# Nanobody replacements against trans-3-hydroxy-L-proline dehydratase

The target is trans-3-hydroxy-L-proline dehydratase (lhpH) from Colwellia psychrerythraea.

Target sequence: MTKNIAQAAVKFEQWQPKIEQESYLTINSLECHTGGEPLRIITSGFPVLKGNTILAKANDCKQNYDQLRRALMFEPRGHADMYGAIITDAERDDSHFGAVFIHNEGYSSMCGHAVIALTKTAVESGVVARTGDVTQVVIDVPCGQIYAMAYSHNNVVKHVSFQCVPSFVYAKDQQVEVDGIGMVQFDIAYGGAFYAYVQASSLGLSLVPEQQEKLIAYGRKIKQAIIPQFEINHPTTAELSFLYGVIFIDDSPNQDVHSRNVCIFADGELDRSPTGSGVSGRIALHHAKQQIVLNETITIESILASSFSVRAIETVCFAGFDAVIPEVTGDAYVCGKGQWFINAEDPLKYGFLLR

Starting nanobody, numbered sequentially along the chain: QVQLVESGGGLVQAGGSLRLSCAASEYNFTNYAMAWFRRAPGKEREFVAAISRTGDNTYYADSVKGRFTISRDHAKNTVSLQMNSLRPEDTAVYYCAIKYGLGMDSTPDQYTFWGQGTRVTVSA

Predicted structure:
């Protein structure tokens, strides 16, 4: 009797959906993080999304399969602040593949941490054939075409860089009265999304994990106070004309890096990474303030002390704005593979959030 | 793009047999049910047979029960229809179709992707 107990784990591992397989949908994933920010890459079992563009495919998902997004992003299969990507066909002939970005709040047009993880895994999985120590990966996303570079050593992708959209300062030296906080100073910049940039020390905030609840609360209040008083207009794309989040900035306890970012985005989500579009807006701010020159690289930490490097590689005029083209560099890690079951008989099959 | 390609149609005498095959694109169709529909000249598309995503369950139109057998090959991403004891009224263009999710359906509107069809002619 006692010797057979030691084999119990093997029998648990052999569990499979049985005769009731007709009651289960099976979805597979590759589990990654970029600087601590999760990315669930959906590899099989998701419906093939209809549409000739990535944006149309995202809309198909939103209209016809949003319950599957919730099932994969919410508890128990996901968690609060979960993030994912659905792999699709490319929209453009010169792109390798497409991606639809999903998270707890819905869908995103662009995600830098996801680009880094997708680029690494596309090269390491053979989706994109290696062309030496540096391999280009071209990804169609809802906001456009992304060119990324995978830097390998001994067949392992060590870091990924990608060029961001034209990034620019929208407004400098603004202020707003925030109920419960007081007068808040901020700049607005665009690096793929509009953010308000706030010096954390001016509000008595520390950019440490222990203050995550306070950072979220302040980020929400500041965003809510700014929105009614400041009109955000994207110069070419009306759907991007909104304040996406608040980024708290501070010095870093690590003297080897430039500074620290903590982004509170969407409806109170905290980015575990330094935020790709956030550091893109920061480099535009620093360049406009003459604090950096072209091709000068700075390293910015997240709340977890993970880092991205960023530089402005070029200046451009974008719809009347003096913009820069940022290049963001970061690292991703594969931390798991998942097989997820969605049981039709489960009253909680489409997930829940309790935060 | 999703493509479904039917094959195996042709001319056959009443009482004969044909085997239709439908090859689906390189996509993963693990969670898809598959079905055959047909359209005779001047008529609406009608249900013939369906097979569940696992292959464990099948469903047939009354007019073909006992004569037709639907099957699928998960490794090849194909669905087949073995048609025996063919009758002139089986003459039609046969379409392969797939739908995402659990269960089978006899209603054409429930199917997301369709093949272009293969012609079957049964002579008296």
């Amino acid at each position: 009797m006692t010797k057979n107990i030691a084999q119990a784990a093997v029998k648990f591992e052999q569990w499979q959906p049985k005769i009731e397989q007709e009651s289960y949908l099976t979805i597979n994933s590759l589990e990654c993080h970029t600087g601590g920010e999760p990315l669930r890459i959906i590899t099989s079992g998701f419906p093939v999304l209809k549409g000739n563009t990535i944006l149309a495919k995202a809309n198909d998902c939103k209209q016809n399969y949003d319950q599957l997004r919730r099932a994969l992003m919410f508890e128990p299969r996901g968690h609060a602040d979960m993030y994912g990507a659905i792999i699709t066909d490319a929209e453009r002939d010169d792109s390798h593949f497409g991606a639809v970005f999903i998270h707890n709040e819905g869908y995103s047009s662009m995600c830098g941490h996801a680009v880094i993880a997708l680029t690494k895994t596309a090269v390491e999985s053979g989706v994109v054939a290696r062309t030496g120590d540096v391999t280009q990966v071209v990804i169609d996303v809802p906001c456009g075409q992304i060119y990324a570079m995978a830097y390998s050593h001994n067949n392992v992708v060590k870091h990924v860089s990608f060029q961001c959209v034209p990034s620019f300062v929208y407004a400098k030296d603004q202020q707003v009265e925030v109920d419960g906080i007081g007068m808040v100073q901020f700049d607005i910049a665009y690096g793929g999304a509009f953010y308000a940039y706030v010096q954390a020390s001016s509000l008595g905030l520390s950019l440490v994990p222990e203050q995550q609840e306070k950072l979220i609360a302040y980020g929400r209040k500041i965003k809510q106070a700014i929105i009614p008083q400041f009109e955000i207009n994207h110069p070419t794309t009306a759907e991007l004309s909104f304040l996406y989040g608040v980024i708290f900035i501070d010095d870093s306890p690590n003297q080897d890096v430039h500074s620290r970012n903590v982004c509170i985005f969407a409806d109170g989500e905290l980015d575990r990474s330094p935020t790709g579009s956030g550091v893109s807006g920061r480099i535009a701010l620093h360049h406009a303030k003459q604090q950096i020159v072209l091709n000068e690289t700075i390293t910015i930490e997240s709340i977890l002390a993970s880092s991205f490097s960023v530089r402005a590689i070029e200046t451009v005029c974008f719809a009347g704005f003096d913009a820069v083209i940022p290049e963001v560099t970061g690292d991703a890690y594969v931390c798991g593979k998942g097989q997820w079951f969605i049981n039709a008989e489960d009253p909680l099959k489409y997930g829940f959030l309790l935060r | 793009q999703v493509q479904l390609v039917e094959s195996g149609g042709g001319l056959v005498q009443a009482g004969g047999s044909l085997r239709l095959s439908c090859a689906a694109s390189e996509y993963n169709f693990t969670n898809y049910a598959m079905a055959w529909f047909r359209r005779a000249p001047g008529k609406e598309r009608e249900f013939v047979a369906a097979i569940s995503r696992t292959g464990d369950n099948t469903y047939y139109a009354d007019s073909v029960k006992g004569r037709f057998t639907i099957s699928r090959d998960h490794a090849k991403n194909t669905v087949s229809l073995q048609m025996n004891s063919l009758r002139p009224e089986d003459t039609a263009v046969y379409y392969c179709a797939i739908k995402y999710g659990l269960g089978m359906d006899s209603t054409p509107d429930q199917y997301t992707f369709w093949g272009q069809g293969t012609r079957v002619t049964v002579s008296a």

All structures and binding effects here are computed predictions, not experimental measurements.

## Candidate 1: Y27S

Y27S may render the binder far less potent than the parent (the best design so far), according to the prediction. In CDR1, Y27 rests against target V48 and D89 and hydrogen-bonds to D89. Serine lacks its ring and reach, and the model finds no reliable binding position. The parent stays.

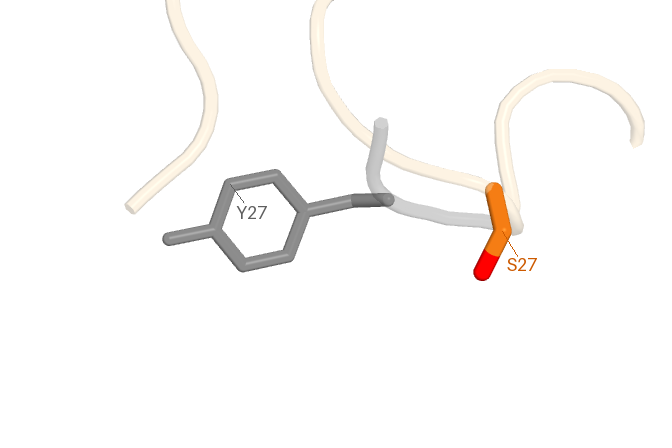
Y27S with the parent overlaid on the new pose, old side chain gray and new orange, with no target residue (otherwise blue) near enough to draw. Dashes in these pictures mark polar contacts in a single prediction; a bond that most other predictions lack is treated as absent in the text.

## Candidate 2: Y27L

The predicted binding verdict for Y27L is much worse, so it is dropped. The complex is again uncertain. Leucine is hydrophobic but cannot hydrogen-bond to target D89, suggesting that a greasy side chain alone does not replace tyrosine.

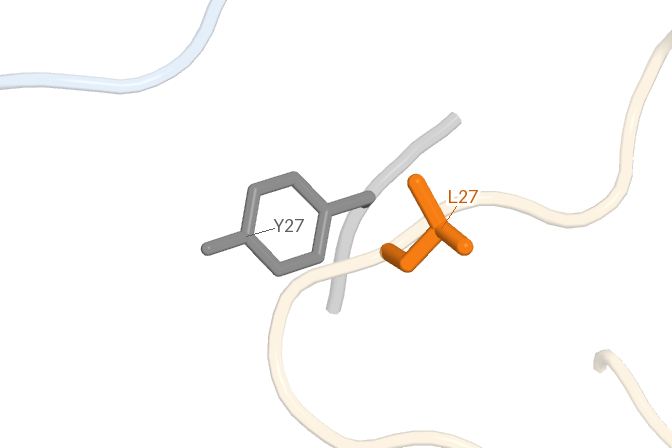
Y27L with the parent overlaid on the new pose and no target residue within drawing range.

## Candidate 3: N57Q

The modelled interaction of the N57Q variant keeps roughly the strength of the parent, which stays. In CDR2, N57 only grazes target E22, whereas the longer glutamine packs against it. Binder R53 also gains a salt bridge to that glutamate, yet the added contacts bring no clear benefit.

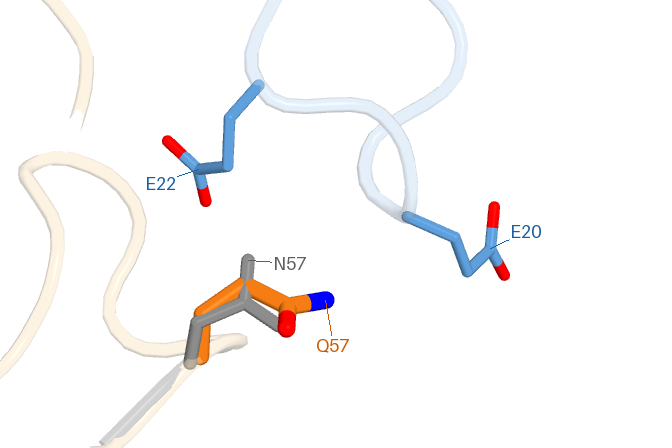
N57Q beside target E20 and E22.

## Candidate 4: N57M

N57M hurts computed binding severely and is discarded. Methionine replaces a polar amide near target E22, and the binder can no longer be placed reliably. The original asparagine's marginal contact does not explain so large a loss.

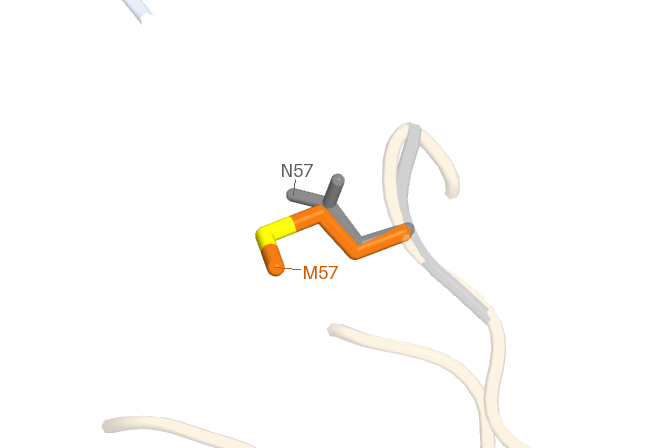
N57M with the parent superimposed on the new pose and no target residue near enough to show.

## Candidate 5: Y100F

For Y100F, the predicted binding call is greatly weakened, and the parent stays. In CDR3, Y100 nestles among target L25, F46, P47 and L68 and hydrogen-bonds to the target's G45 backbone. Phenylalanine removes only the hydroxyl, yet no dependable pose emerges, suggesting that this group helps seat the ring.

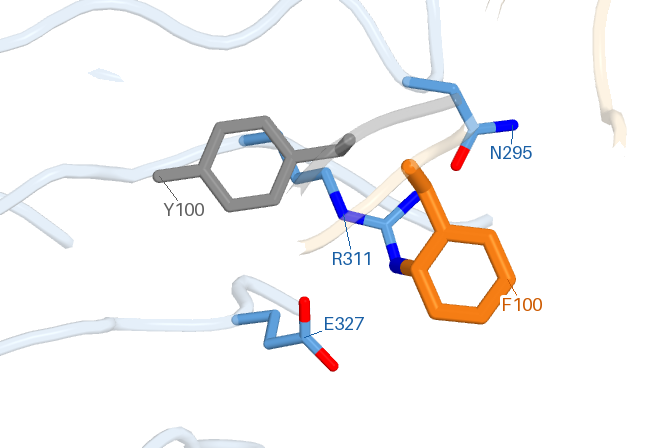
Y100F with the parent overlaid on the new pose, showing target N295, R311 and E327.

## Candidate 6: N57K

N57K is predicted to make the binder slightly more potent than the parent. Where asparagine merely brushes target E22, lysine lies against it and hydrogen-bonds to the backbone of target E20. A long, positive side chain plausibly suits this acidic loop, since glutamine's packing makes little difference. This candidate becomes the parent.

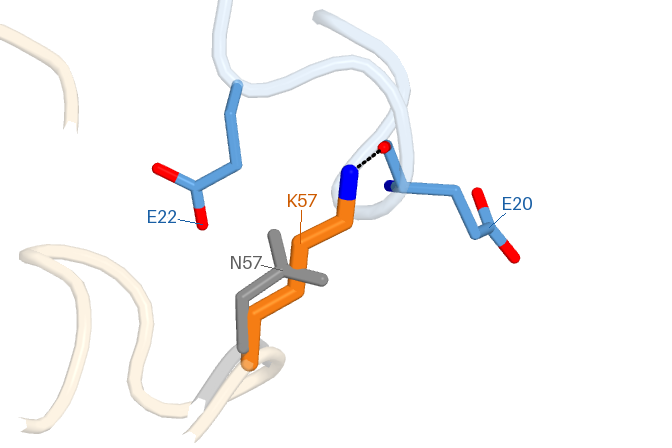
N57K beside target E20 and E22.

## Candidate 7: Y100A

The computed verdict on Y100A is far worse binding, so it is dropped. No trustworthy pose results. A methyl group presumably cannot replace the ring's packing against target F46, P47 and L68, and it has no hydroxyl to offer target G45.

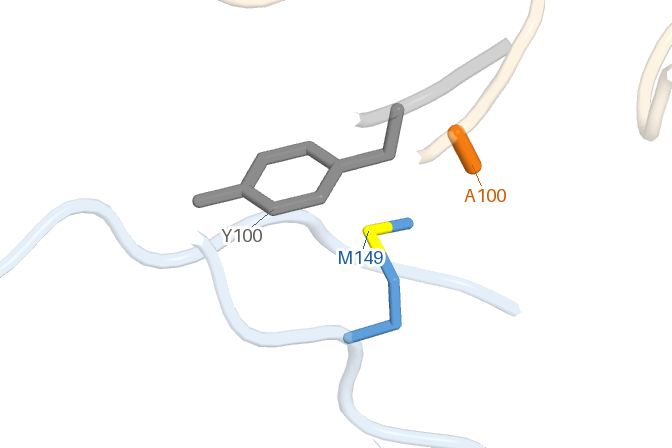
Y100A with the parent overlaid on the new pose, showing target M149.

## Candidate 8: Y27I and D56S

With Y27I and D56S, the predicted interaction loses strength against the parent. Binder I27 still touches target V48 but gives up tyrosine's packing and hydrogen bond with target D89. In CDR2, D56 only skims the target's acidic loop, while S56 hydrogen-bonds to target E22 and the I19 backbone. The CDR1 loss may outweigh that gain, but the effects are not separated. Neither replacement is kept.

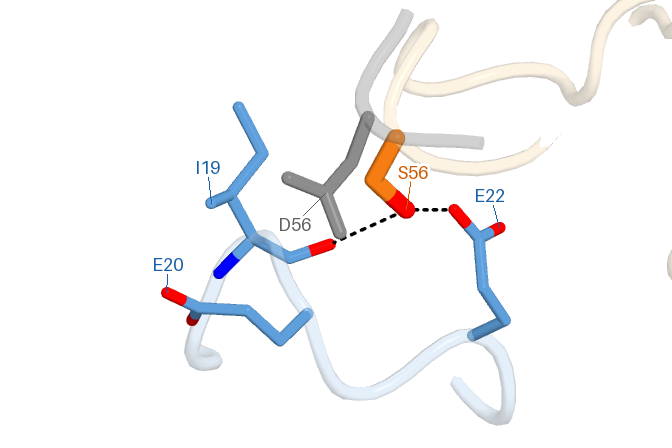
D56S with target I19, E20 and E22.

## Candidate 9: Y100H

Y100H badly hurts modelled binding and is set aside. The binder's placement is unresolved. Histidine is aromatic and can hydrogen-bond, but may be too short and polar to both reach the target's G45 backbone and cover its F46, P47 and L68.

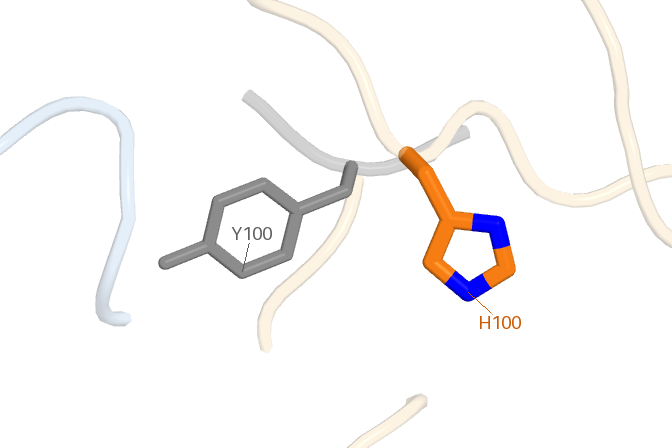
Y100H with the parent superimposed on the new pose and no target residue within drawing range.

## Candidate 10: S52R and Y100F

For S52R with Y100F, predicted binding is weakened relative to the parent. In CDR2, R52 trades serine's hydrogen bond to target E22 for a salt bridge and packing. Binder F100 sits among target L25, P47, Y65 and L68, but loses the G45 hydrogen bond and F46 contact. Given its earlier result alone, Y100F is the likelier cause. The parent stays.

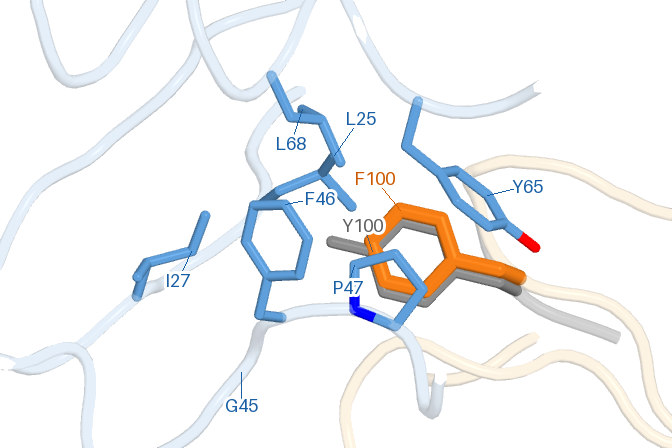
Y100F among target L25, G45, F46, P47, Y65 and L68.

## Candidate 11: D56N and L102W

D56N with L102W is expected to render the binder more potent than the parent. In CDR3, L102 contacts target E22, S23, L25 and A344. Tryptophan lets go of E22, extends to target I342, K349 and Y350, and hydrogen-bonds to the S23 backbone. Binder N56 turns a glancing contact with target I19 into packing and a backbone hydrogen bond.

The broad indole and the removal of a negative charge beside the acidic loop could each help, but neither is tested alone. Both replacements enter the parent.

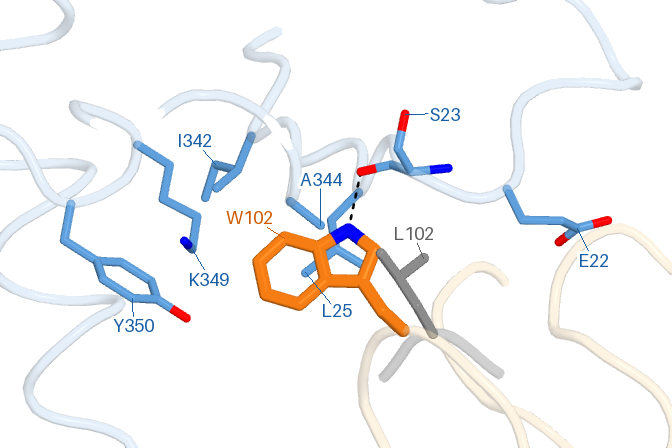
L102W with target E22, S23, L25, I342, A344, K349 and Y350.

## Candidate 12: Y100W and W102L

The predicted verdict on Y100W with W102L is worse binding, so neither is kept. Binder W100 preserves the hydrogen bond to target G45 and most of tyrosine's packing, but loses target F46. Returning to leucine forfeits the bond to target S23 and contact with I342, K349 and Y350. Either replacement could contribute.

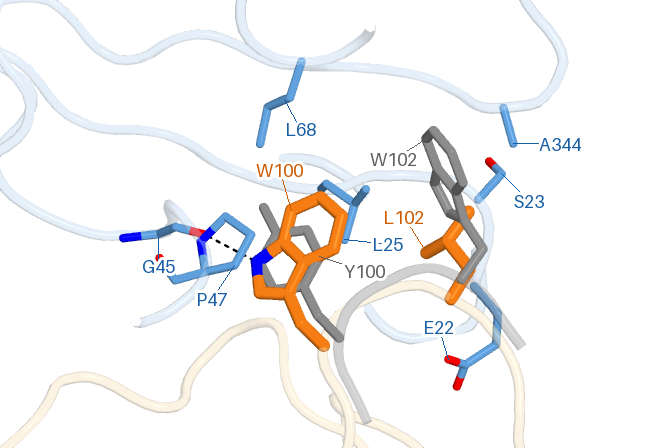
Y100W and W102L with target S23, L25, G45, P47, L68 and A344.

## Candidate 13: Y100M and F113Y

With Y100M and F113Y, the computed interaction loses a great deal of strength against the parent. Binder M100 touches only target P47 and Y65 and lacks the G45 hydrogen bond. In CDR3, Y113 keeps phenylalanine's contacts with target V48 and K50 and adds a hydrogen bond to the V48 backbone. Earlier candidates point toward losing Y100 as the cause, though CDR1 contacts also shift and neither replacement is isolated. Both are dropped.

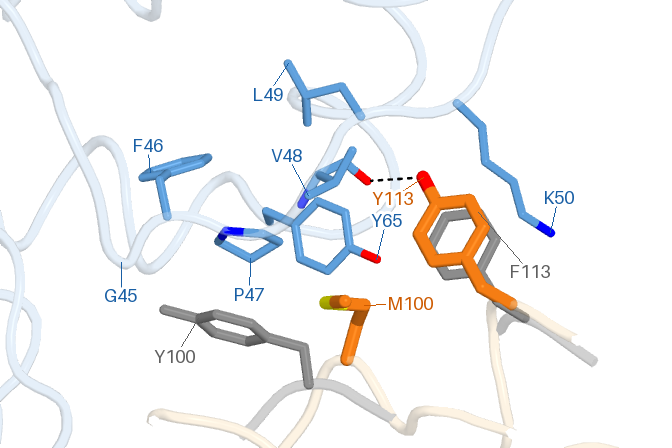
Y100M and F113Y with target G45, F46, P47, V48, K50 and Y65.

## Candidate 14: N28D and F113W

N28D with F113W helps predicted binding slightly, and both are carried forward. In CDR1, D28 keeps asparagine's contact with target S44 and adds a hydrogen bond to the target's G45 backbone. Binder W113 lies against target V48 and K50, as phenylalanine does. The gain could reflect the new bond, the larger ring or both.

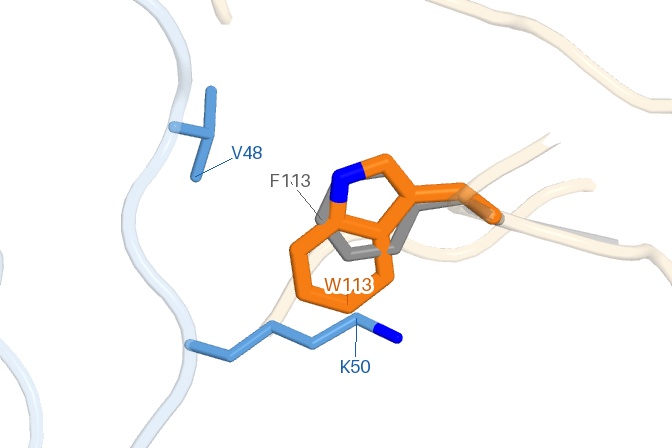
F113W beside target V48 and K50.

## N28D, D56N, N57K, L102W and F113W together

The best design overall carries these five replacements and is predicted to bind far better than the start, with a confidently modelled interface.

Final sequence: QVQLVESGGGLVQAGGSLRLSCAASEYDFTNYAMAWFRRAPGKEREFVAAISRTGNKTYYADSVKGRFTISRDHAKNTVSLQMNSLRPEDTAVYYCAIKYGWGMDSTPDQYTWWGQGTRVTVSA

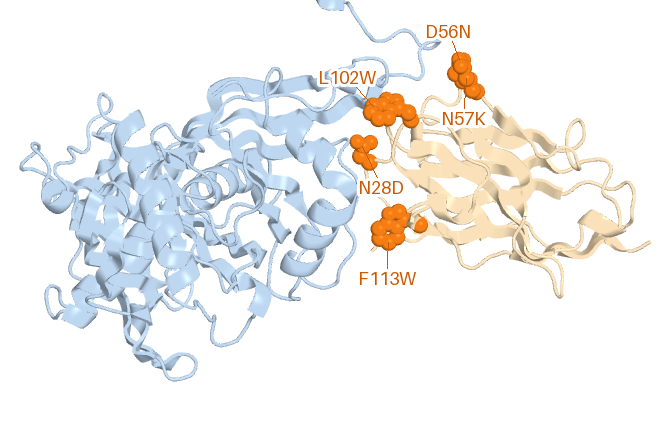
The whole final complex, target pale blue and binder pale orange, with side chains that differ from the start as orange spheres.

## What the predictions favor

The predictions favor tyrosines at binder positions 27 and 100, each combining packing with a hydrogen bond: Y27 at target V48 and D89, and Y100 at the target's G45 backbone and adjoining hydrophobic patch. Every candidate replacing either fares worse.

Near target E20 and E22, they slightly favor lysine at binder position 57, alongside hydrogen bonds from binder S52, R53 and T54. Binder W102, spanning target S23 and L25 across to I342 and Y350, is favored together with neutral N56, although N56 makes no clear contact in the final complex. Binder D28 and W113 have modest support, also only as a pair.

The predictions argue against methionine at binder position 57 and against giving up either tyrosine, even for another aromatic residue or in exchange for extra polar contacts elsewhere.